Mutations in a nanobody directed at a bacterial DUF433 protein

The target was a bacterial DUF433 domain-containing protein, or possibly a single domain of it. The site considered here spanned helices and loops and presented a mixture of charged, polar and hydrophobic side chains.

Target sequence: MENQLIVRDPEILSGIPIFKGTRVPVKNLVDYLEAGDSLEDFLDDFPTMQKEKVVKFLNLSIKYYLAHDYESAA

Starting nanobody (VHH) sequence: QVQLQESGGGLVQAGGSLRLSCAASGSYFAAYNLGWYRQAPGKEREQVAGIDFDGRTTYADSVKGRFTISRDNDTVYLQMNSLKPEDTAVYYCAARQAFAKPSSKRGIYWGQGTQVTVSS

The predicted pose of the binder on its target:
């Protein structure tokens, strides 16, 4: 579930979505990847992030998209 | 995708004023430090002013007292007063992710620049 991996805390960056247990916004990962930087580049720059958490987020996001888009494409 | 677009440049006589604006899109800029840089012909790009995610400002010595940086969520401004011919340059908006490791050179995004020309 989204709230086990990603949280909004009003005391952290005015409640933008962050990875639970960190101050790292989810959108920071997306900004890196869109700029052509690698996952390893992101992890090197945000040492409080665990690779497993980022990979889990990516996997869950893709599964959600595929489940939603499969129905509209079929 | 992070995109920055400057506006407000132009030709102005010495002693005049200009206000630059930069519209930022494609991210949550609450997590970004924003700034203005400039590059004159034959010179290296230099930081003119910066404003952190929490509103703290910095200025180059050459512009203190004349320039003011401010921000409104995803827009950053540079009010330039008492302009001098040596302020002539292309001005660039920049955004940097605020919580990246300090030594990192990644997570910095640039606009295309706006020309400021100050005639004597």
């Amino acid at each position: 579930m989204e709230n086990q991996l990603i949280v909004r805390d009003p005391e952290i960056l005015s409640g933008i979505p962050i990875f639970k247990g960190t101050r790292v916004p989810v959108k920071n990962l997306v900004d890196y990847l869109e700029a052509g930087d690698s996952l390893e580049d992101f992890l090197d720059d945000f040492p409080t992030m665990q690779k497993e958490k980022v990979v889990k987020f990516l996997n869950l996001s893709i599964k959600y998209y595929l489940a939603h888009d499969y129905e509209s494409a079929a | 995708q992070v995109q920055l677009q400057e506006s407000g440049g132009g030709l102005v006589q010495a002693g005049g004023s200009l206000r630059l604006s930069c519209a930022a899109s494609g991210s949550y800029f609450a997590a970004y430090n924003l700034g203005w840089y400039r590059q004159a012909p034959g010179k290296e790009r230099e930081q003119v002013a910066g404003i952190d995610f929490d509103g703290r400002t910095t200025y180059a010595d050459s512009v203190k007292g004349r320039f003011t940086i401010s921000r409104d969520n995803d827009t950053v401004y540079l009010q330039m007063n008492s302009l001098k011919p040596e302020d002539t340059a292309v001005y660039y908006c920049a955004a940097r992710q605020a919580f990246a490791k300090p030594s990192s050179k990644r997570g910095i995004y640039w606009g295309q620049g706006t020309q400021v020309t100050v005639s004597s």

All structures and changes in binding were computed, not measured. Residues are numbered sequentially along each chain. Each trial mutated the incumbent, the best design so far.

Trial 1 changed A to V at positions 98 and 100 and I to L at position 108, all in CDR3, and boosted predicted binding. The starting design could not be docked reliably, but this variant could. V98 rested on target L13, with its backbone hydrogen bonded to target N28, while V100 lay against target D45 and F46. L108 made no consistent contact. The valines plausibly covered hydrophobic surface better than alanine, although no mutation was tested alone. All three were carried forward.

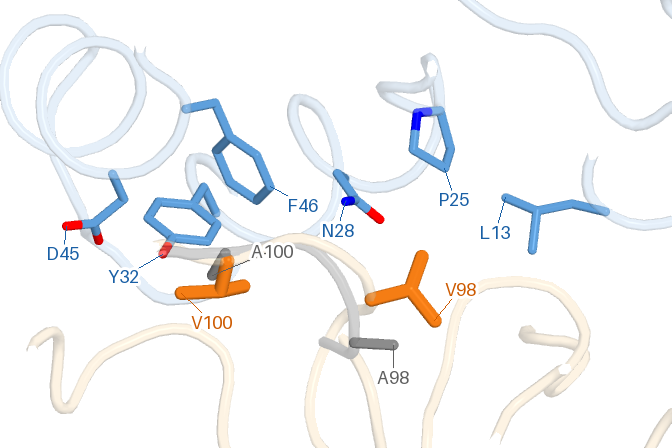
A to V at positions 98 and 100 near target L13, N28, D45 and F46, with old side chains gray, new ones orange and target residues blue. These views use one predicted model apiece and draw its polar contacts as dashes; the text follows the consensus of the predictions, so the two can differ.

Trial 2 mutated S to D at position 27, Q to S at position 97 and S to W at position 104; predicted binding was greatly diminished. The original residues had hydrogen bonded to target K27, N28 and D45, respectively, and the variant had no dependable pose. Serine may have been too short at 97, or tryptophan too bulky at 104.

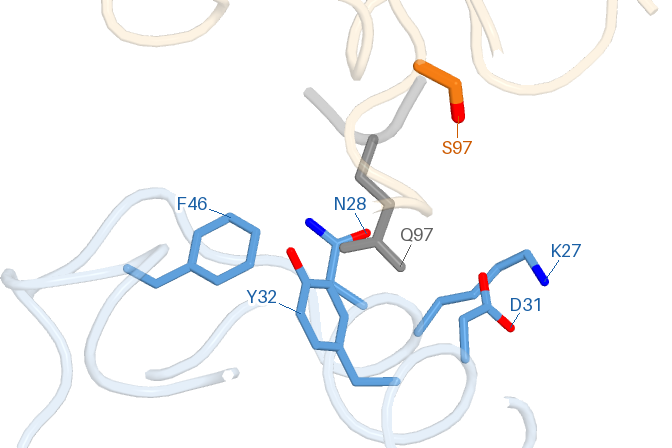
Q to S at position 97, near target N28 and Y32.

The trial 3 variant, with A to Y at position 31, F to Y at position 99 and Y to R at position 109, was predicted to bind far more weakly than the incumbent. Its placement became uncertain. A31 had sat against target P25 and F99 against target L13 and R23, whereas Y109 had only grazed the surface. Crowding by tyrosine at 31 was one possible cause.

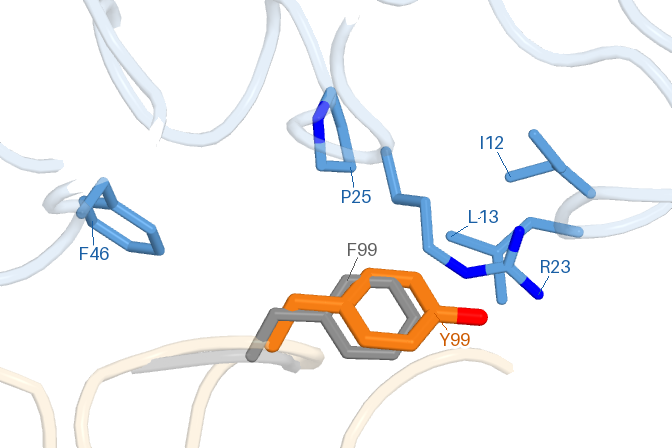
F to Y at position 99, near target L13 and R23.

In trial 4, F to Y at position 53 and Y to M at position 109 did not appreciably alter predicted binding. Either ring at 53, in CDR2, lay against target L13, suggesting room for the hydroxyl. M109 gave up only faint contacts with target D31, Y32 and A35. The incumbent was retained.

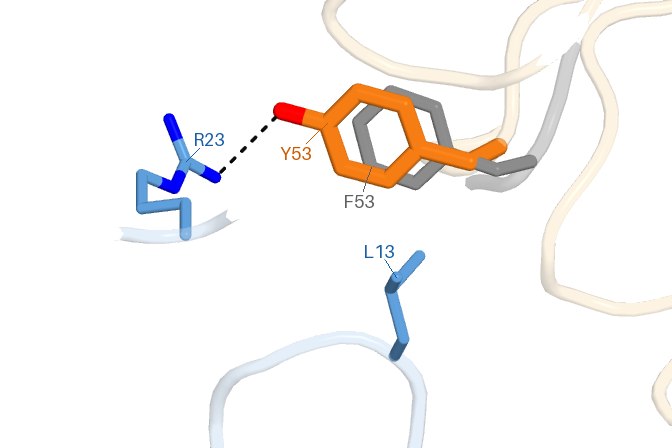
F to Y at position 53, near target L13 and R23.

Trial 5 mutated A to P at position 31 and V to T at position 98; modelled binding fell sharply. The old residues had met target P25 and L13, respectively, and no convincing pose remained. Proline may have distorted CDR1 by restricting its backbone, while threonine brought a hydroxyl to a hydrophobic contact.

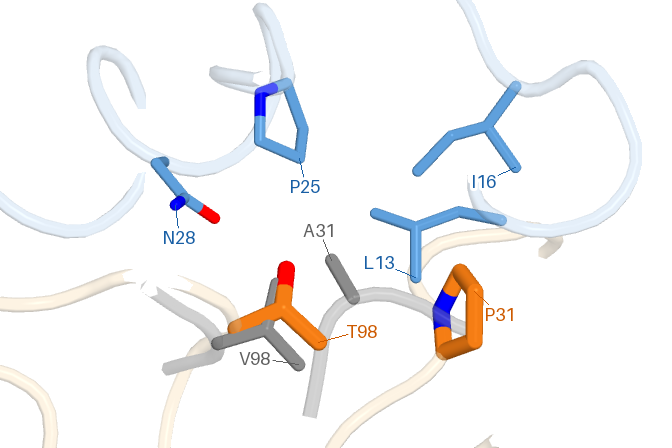
V to T at position 98 and A to P at position 31, near target L13, P25 and N28.

The trial 6 variant, with V to T at position 98, F to Y at position 99 and Y to Q at position 109, was a weaker predicted binder than the incumbent. T98 and Y99 kept their predecessors' contacts, Y99 added a hydrogen bond to target R23, and Q109 had no lasting partner. With both gains and losses elsewhere, the contacts did not explain the decline. That a pose survived with T98 cast suspicion on the proline in trial 5.

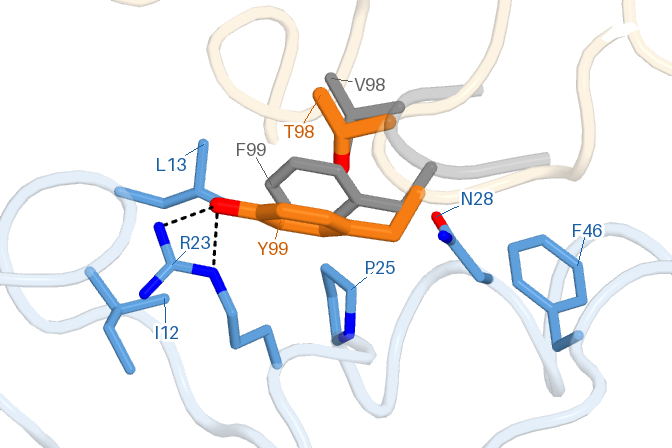
F to Y at position 99 and V to T at position 98, near target L13, R23 and N28.

In trial 7, Y to W at position 32 and F to D at position 99 reduced predicted binding. Binder Y32 had hydrogen bonded to target D31, which tryptophan merely brushed. D99 formed a salt bridge with target R23 but lost the ring's packing against target L13 and R23. The charge pair apparently could not repay these combined losses.

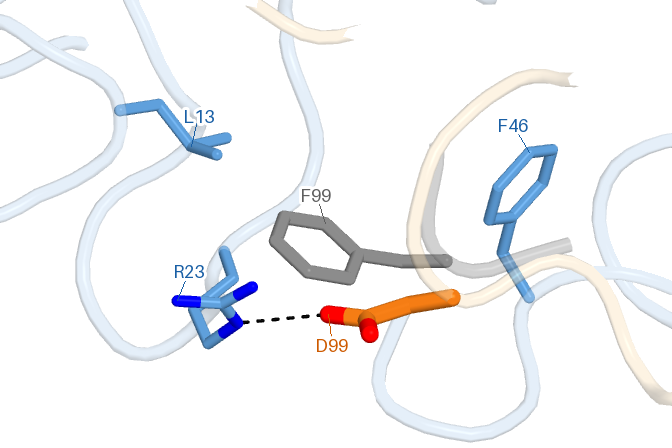
F to D at position 99, near target L13, R23 and F46.

Trial 8 mutated Y to N at position 32, F to W at position 99 and V to F at position 100; computed binding was severely diminished. No reliable pose emerged. Asparagine may not have reached target D31, and the enlarged side chains may have overfilled the spaces beside target L13 and R23 (position 99) and D45 and F46 (position 100).

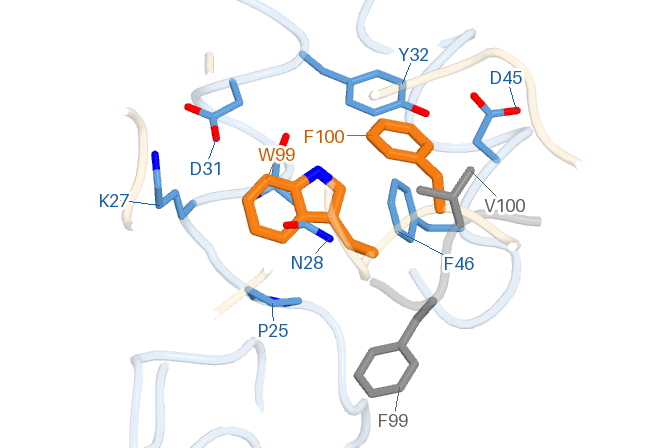
F to W at position 99 and V to F at position 100, overlaid on the incumbent's pose, with target N28, D45 and F46.

The trial 9 variant, with Y to L at position 28 and R to M at position 106, was predicted to be a much weaker binder than the incumbent. Y28 had leaned on target I16, and R106 had formed salt bridges with target D41, D44 and D45. Neutral methionine could not pair with this acidic cluster, a likely but unisolated reason why the variant lacked a settled pose.

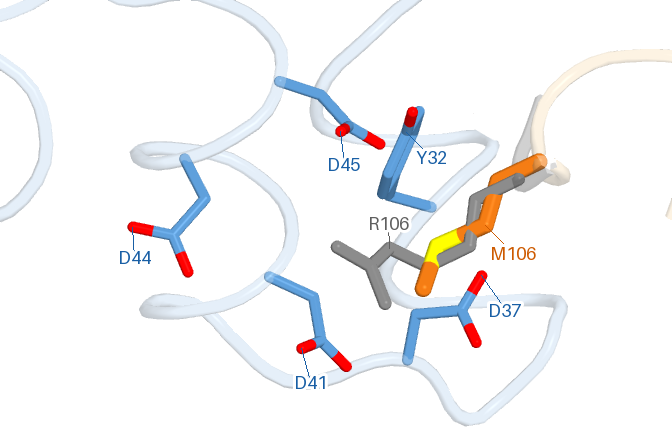
R to M at position 106, near target D37, D41, D44 and D45.

In trial 10, Y to Q at position 28, Y to S at position 32 and G to T at position 107 greatly reduced predicted binding. The pose became uncertain, perhaps because CDR1 lost the tyrosines that had engaged target I16 and D31. Threonine also added a branched side chain where glycine had skimmed target Y32.

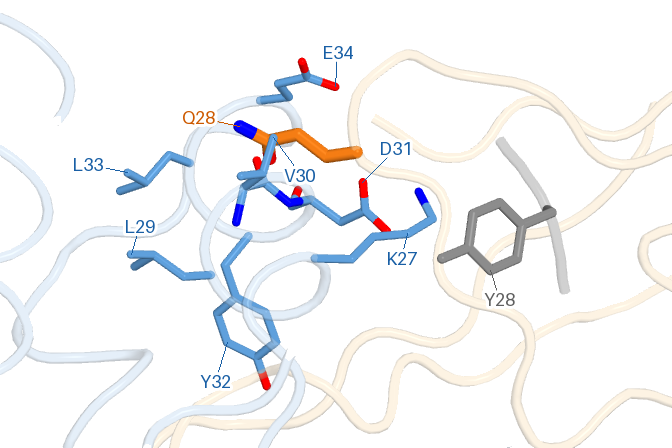
Y to Q at position 28, overlaid on the incumbent's pose, with target K27, D31 and E34.

Trial 11 mutated F to Y at position 53, R to I at position 96 and Q to A at position 97; predicted binding was diminished. The variant could not be placed with confidence. F53 had touched target L13, and R96 had no regular partner. Alanine could not reproduce the hydrogen bonds of Q97 to target N28, but this trial alone did not show whether that mattered.

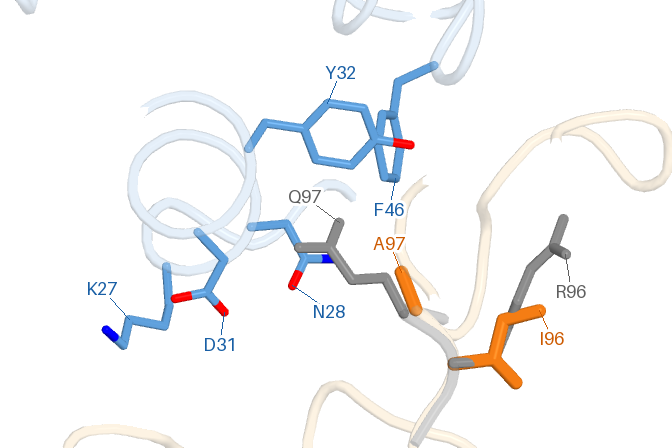
Q to A at position 97 and R to I at position 96, near target N28, D31 and Y32.

The trial 12 variant, with S to Q at position 27, S to T at position 104 and G to M at position 107, was a far weaker predicted binder than the incumbent. It found no clear pose. The serines had hydrogen bonded to target K27 and D45, and glycine had lain beside target Y32. Every replacement was larger, so crowding may have contributed.

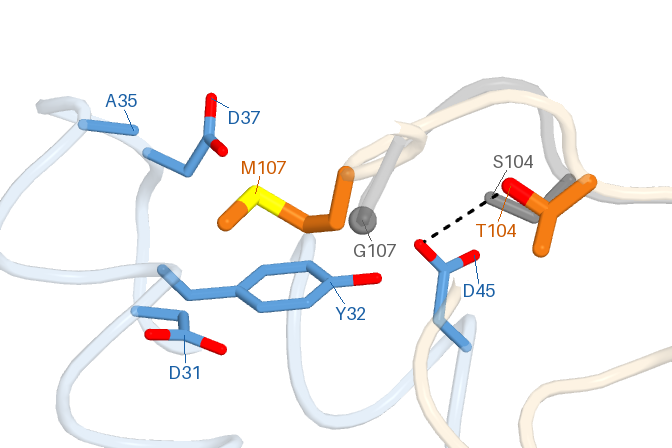
S to T at position 104 and G to M at position 107, near target Y32 and D45.

In trial 13, Y to E at position 28 and Y to V at position 109 reduced modelled binding and left the pose unresolved. Charged glutamate was presumably a poor substitute for a ring against hydrophobic target I16, although losing the light contacts of Y109 around target D31 could also have mattered.

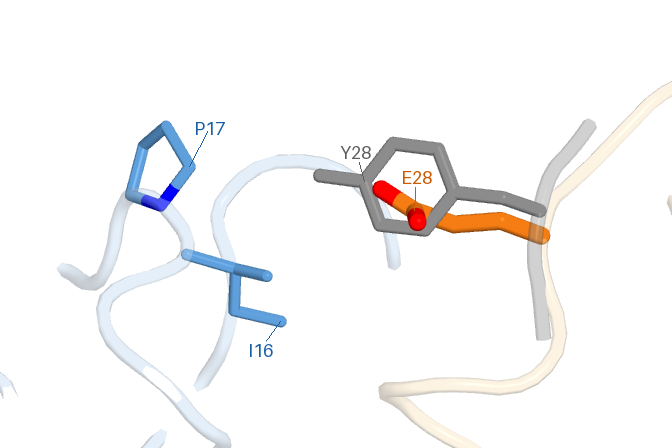
Y to E at position 28, near target I16 and P17.

Trial 14 mutated F to Y at position 53 and Q to A at position 97; predicted binding was enhanced, and both were carried forward. Y53 stayed on target L13, while A97 only grazed target N28 and F46. Target N28 lost its hydrogen bonds to binder residues 97 and 98 and bonded to binder Y32 instead, an exchange that did not obviously explain the gain. Trial 11 had differed only by R to I at position 96, so that mutation was unfavorable here, perhaps through an effect on CDR3 shape.

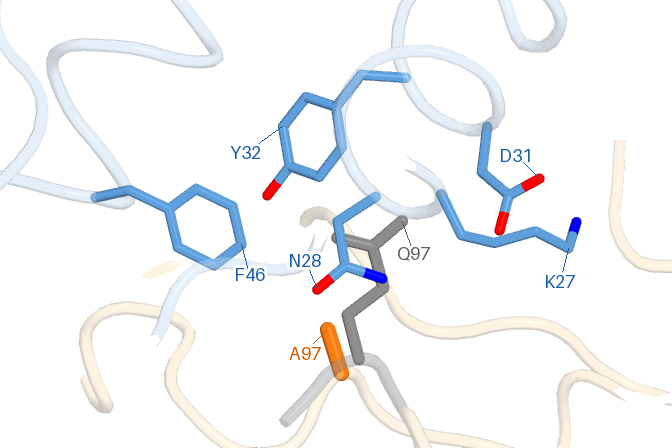
Q to A at position 97, near target N28, Y32 and F46.

The trial 15 variant, with Y to Q at position 28, A to S at position 97 and F to Q at position 99, was predicted to bind more weakly than the new incumbent. Residue 28 shifted from target K27 to I16, and S97 settled against target N28 and F46. Q99 kept target R23 and reached F46 but lost L13. As in trial 7, taking the ring off that leucine may have been costly.

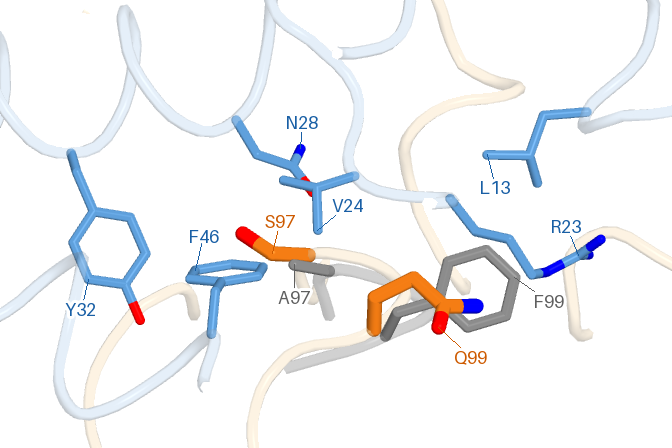
F to Q at position 99 and A to S at position 97, near target L13, R23, N28 and F46.

In trial 16, F to L at position 29 and G to A at position 107 greatly boosted predicted binding, and both were kept. Neither new residue touched the target consistently, so the effect was probably indirect, through the shape of CDR1 or the stiffness of CDR3. Among the changes elsewhere, binder A30 gained contact with target L13, and binder Y32 left target N28 to hydrogen bond with target K27 and rest against D31.

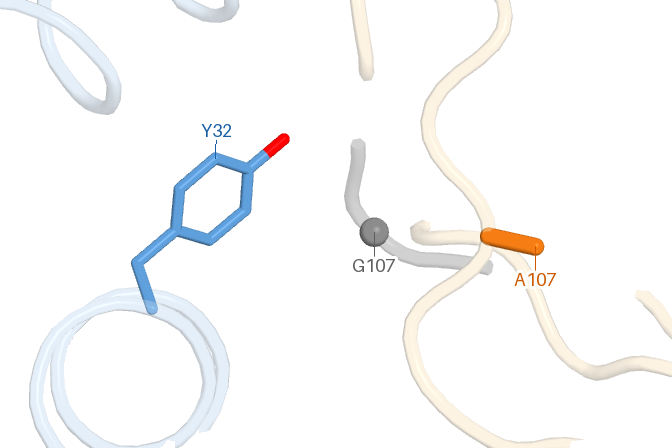
G to A at position 107, near target Y32.

The trial 16 variant was the best design overall, with a confidently modelled interface and far better predicted binding than the start.

Final sequence: QVQLQESGGGLVQAGGSLRLSCAASGSYLAAYNLGWYRQAPGKEREQVAGIDYDGRTTYADSVKGRFTISRDNDTVYLQMNSLKPEDTAVYYCAARAVFVKPSSKRALYWGQGTQVTVSS

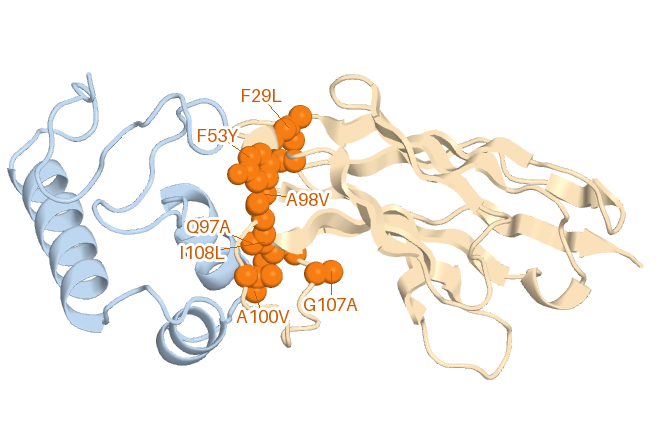
The final complex, with the target pale blue, the binder pale orange and side chains differing from the start as orange spheres.

Overall, the predictions favored hydrophobic cover for the target's loops: binder A30, Y53, V98 and F99 around target L13, binder A97 and V100 against target F46, a small A31 on target P25, and an aromatic Y28 over target I16 and P17. Polar contacts completed the interface. Binder Y32 and Y109 hydrogen bonded to target K27 and D31, binder K101 and S104 engaged the target's D44–D45 segment, and positively charged binder R106 paired with target D37. The predictions also favored keeping R96 and pairing L29 with A107, although none made steady contact. Mostly on the evidence of combined mutations, they argued against polar replacements for F99, removal of the CDR1 tyrosines or the charge at 106, and large side chains at binder positions 31, 100, 104 and 107.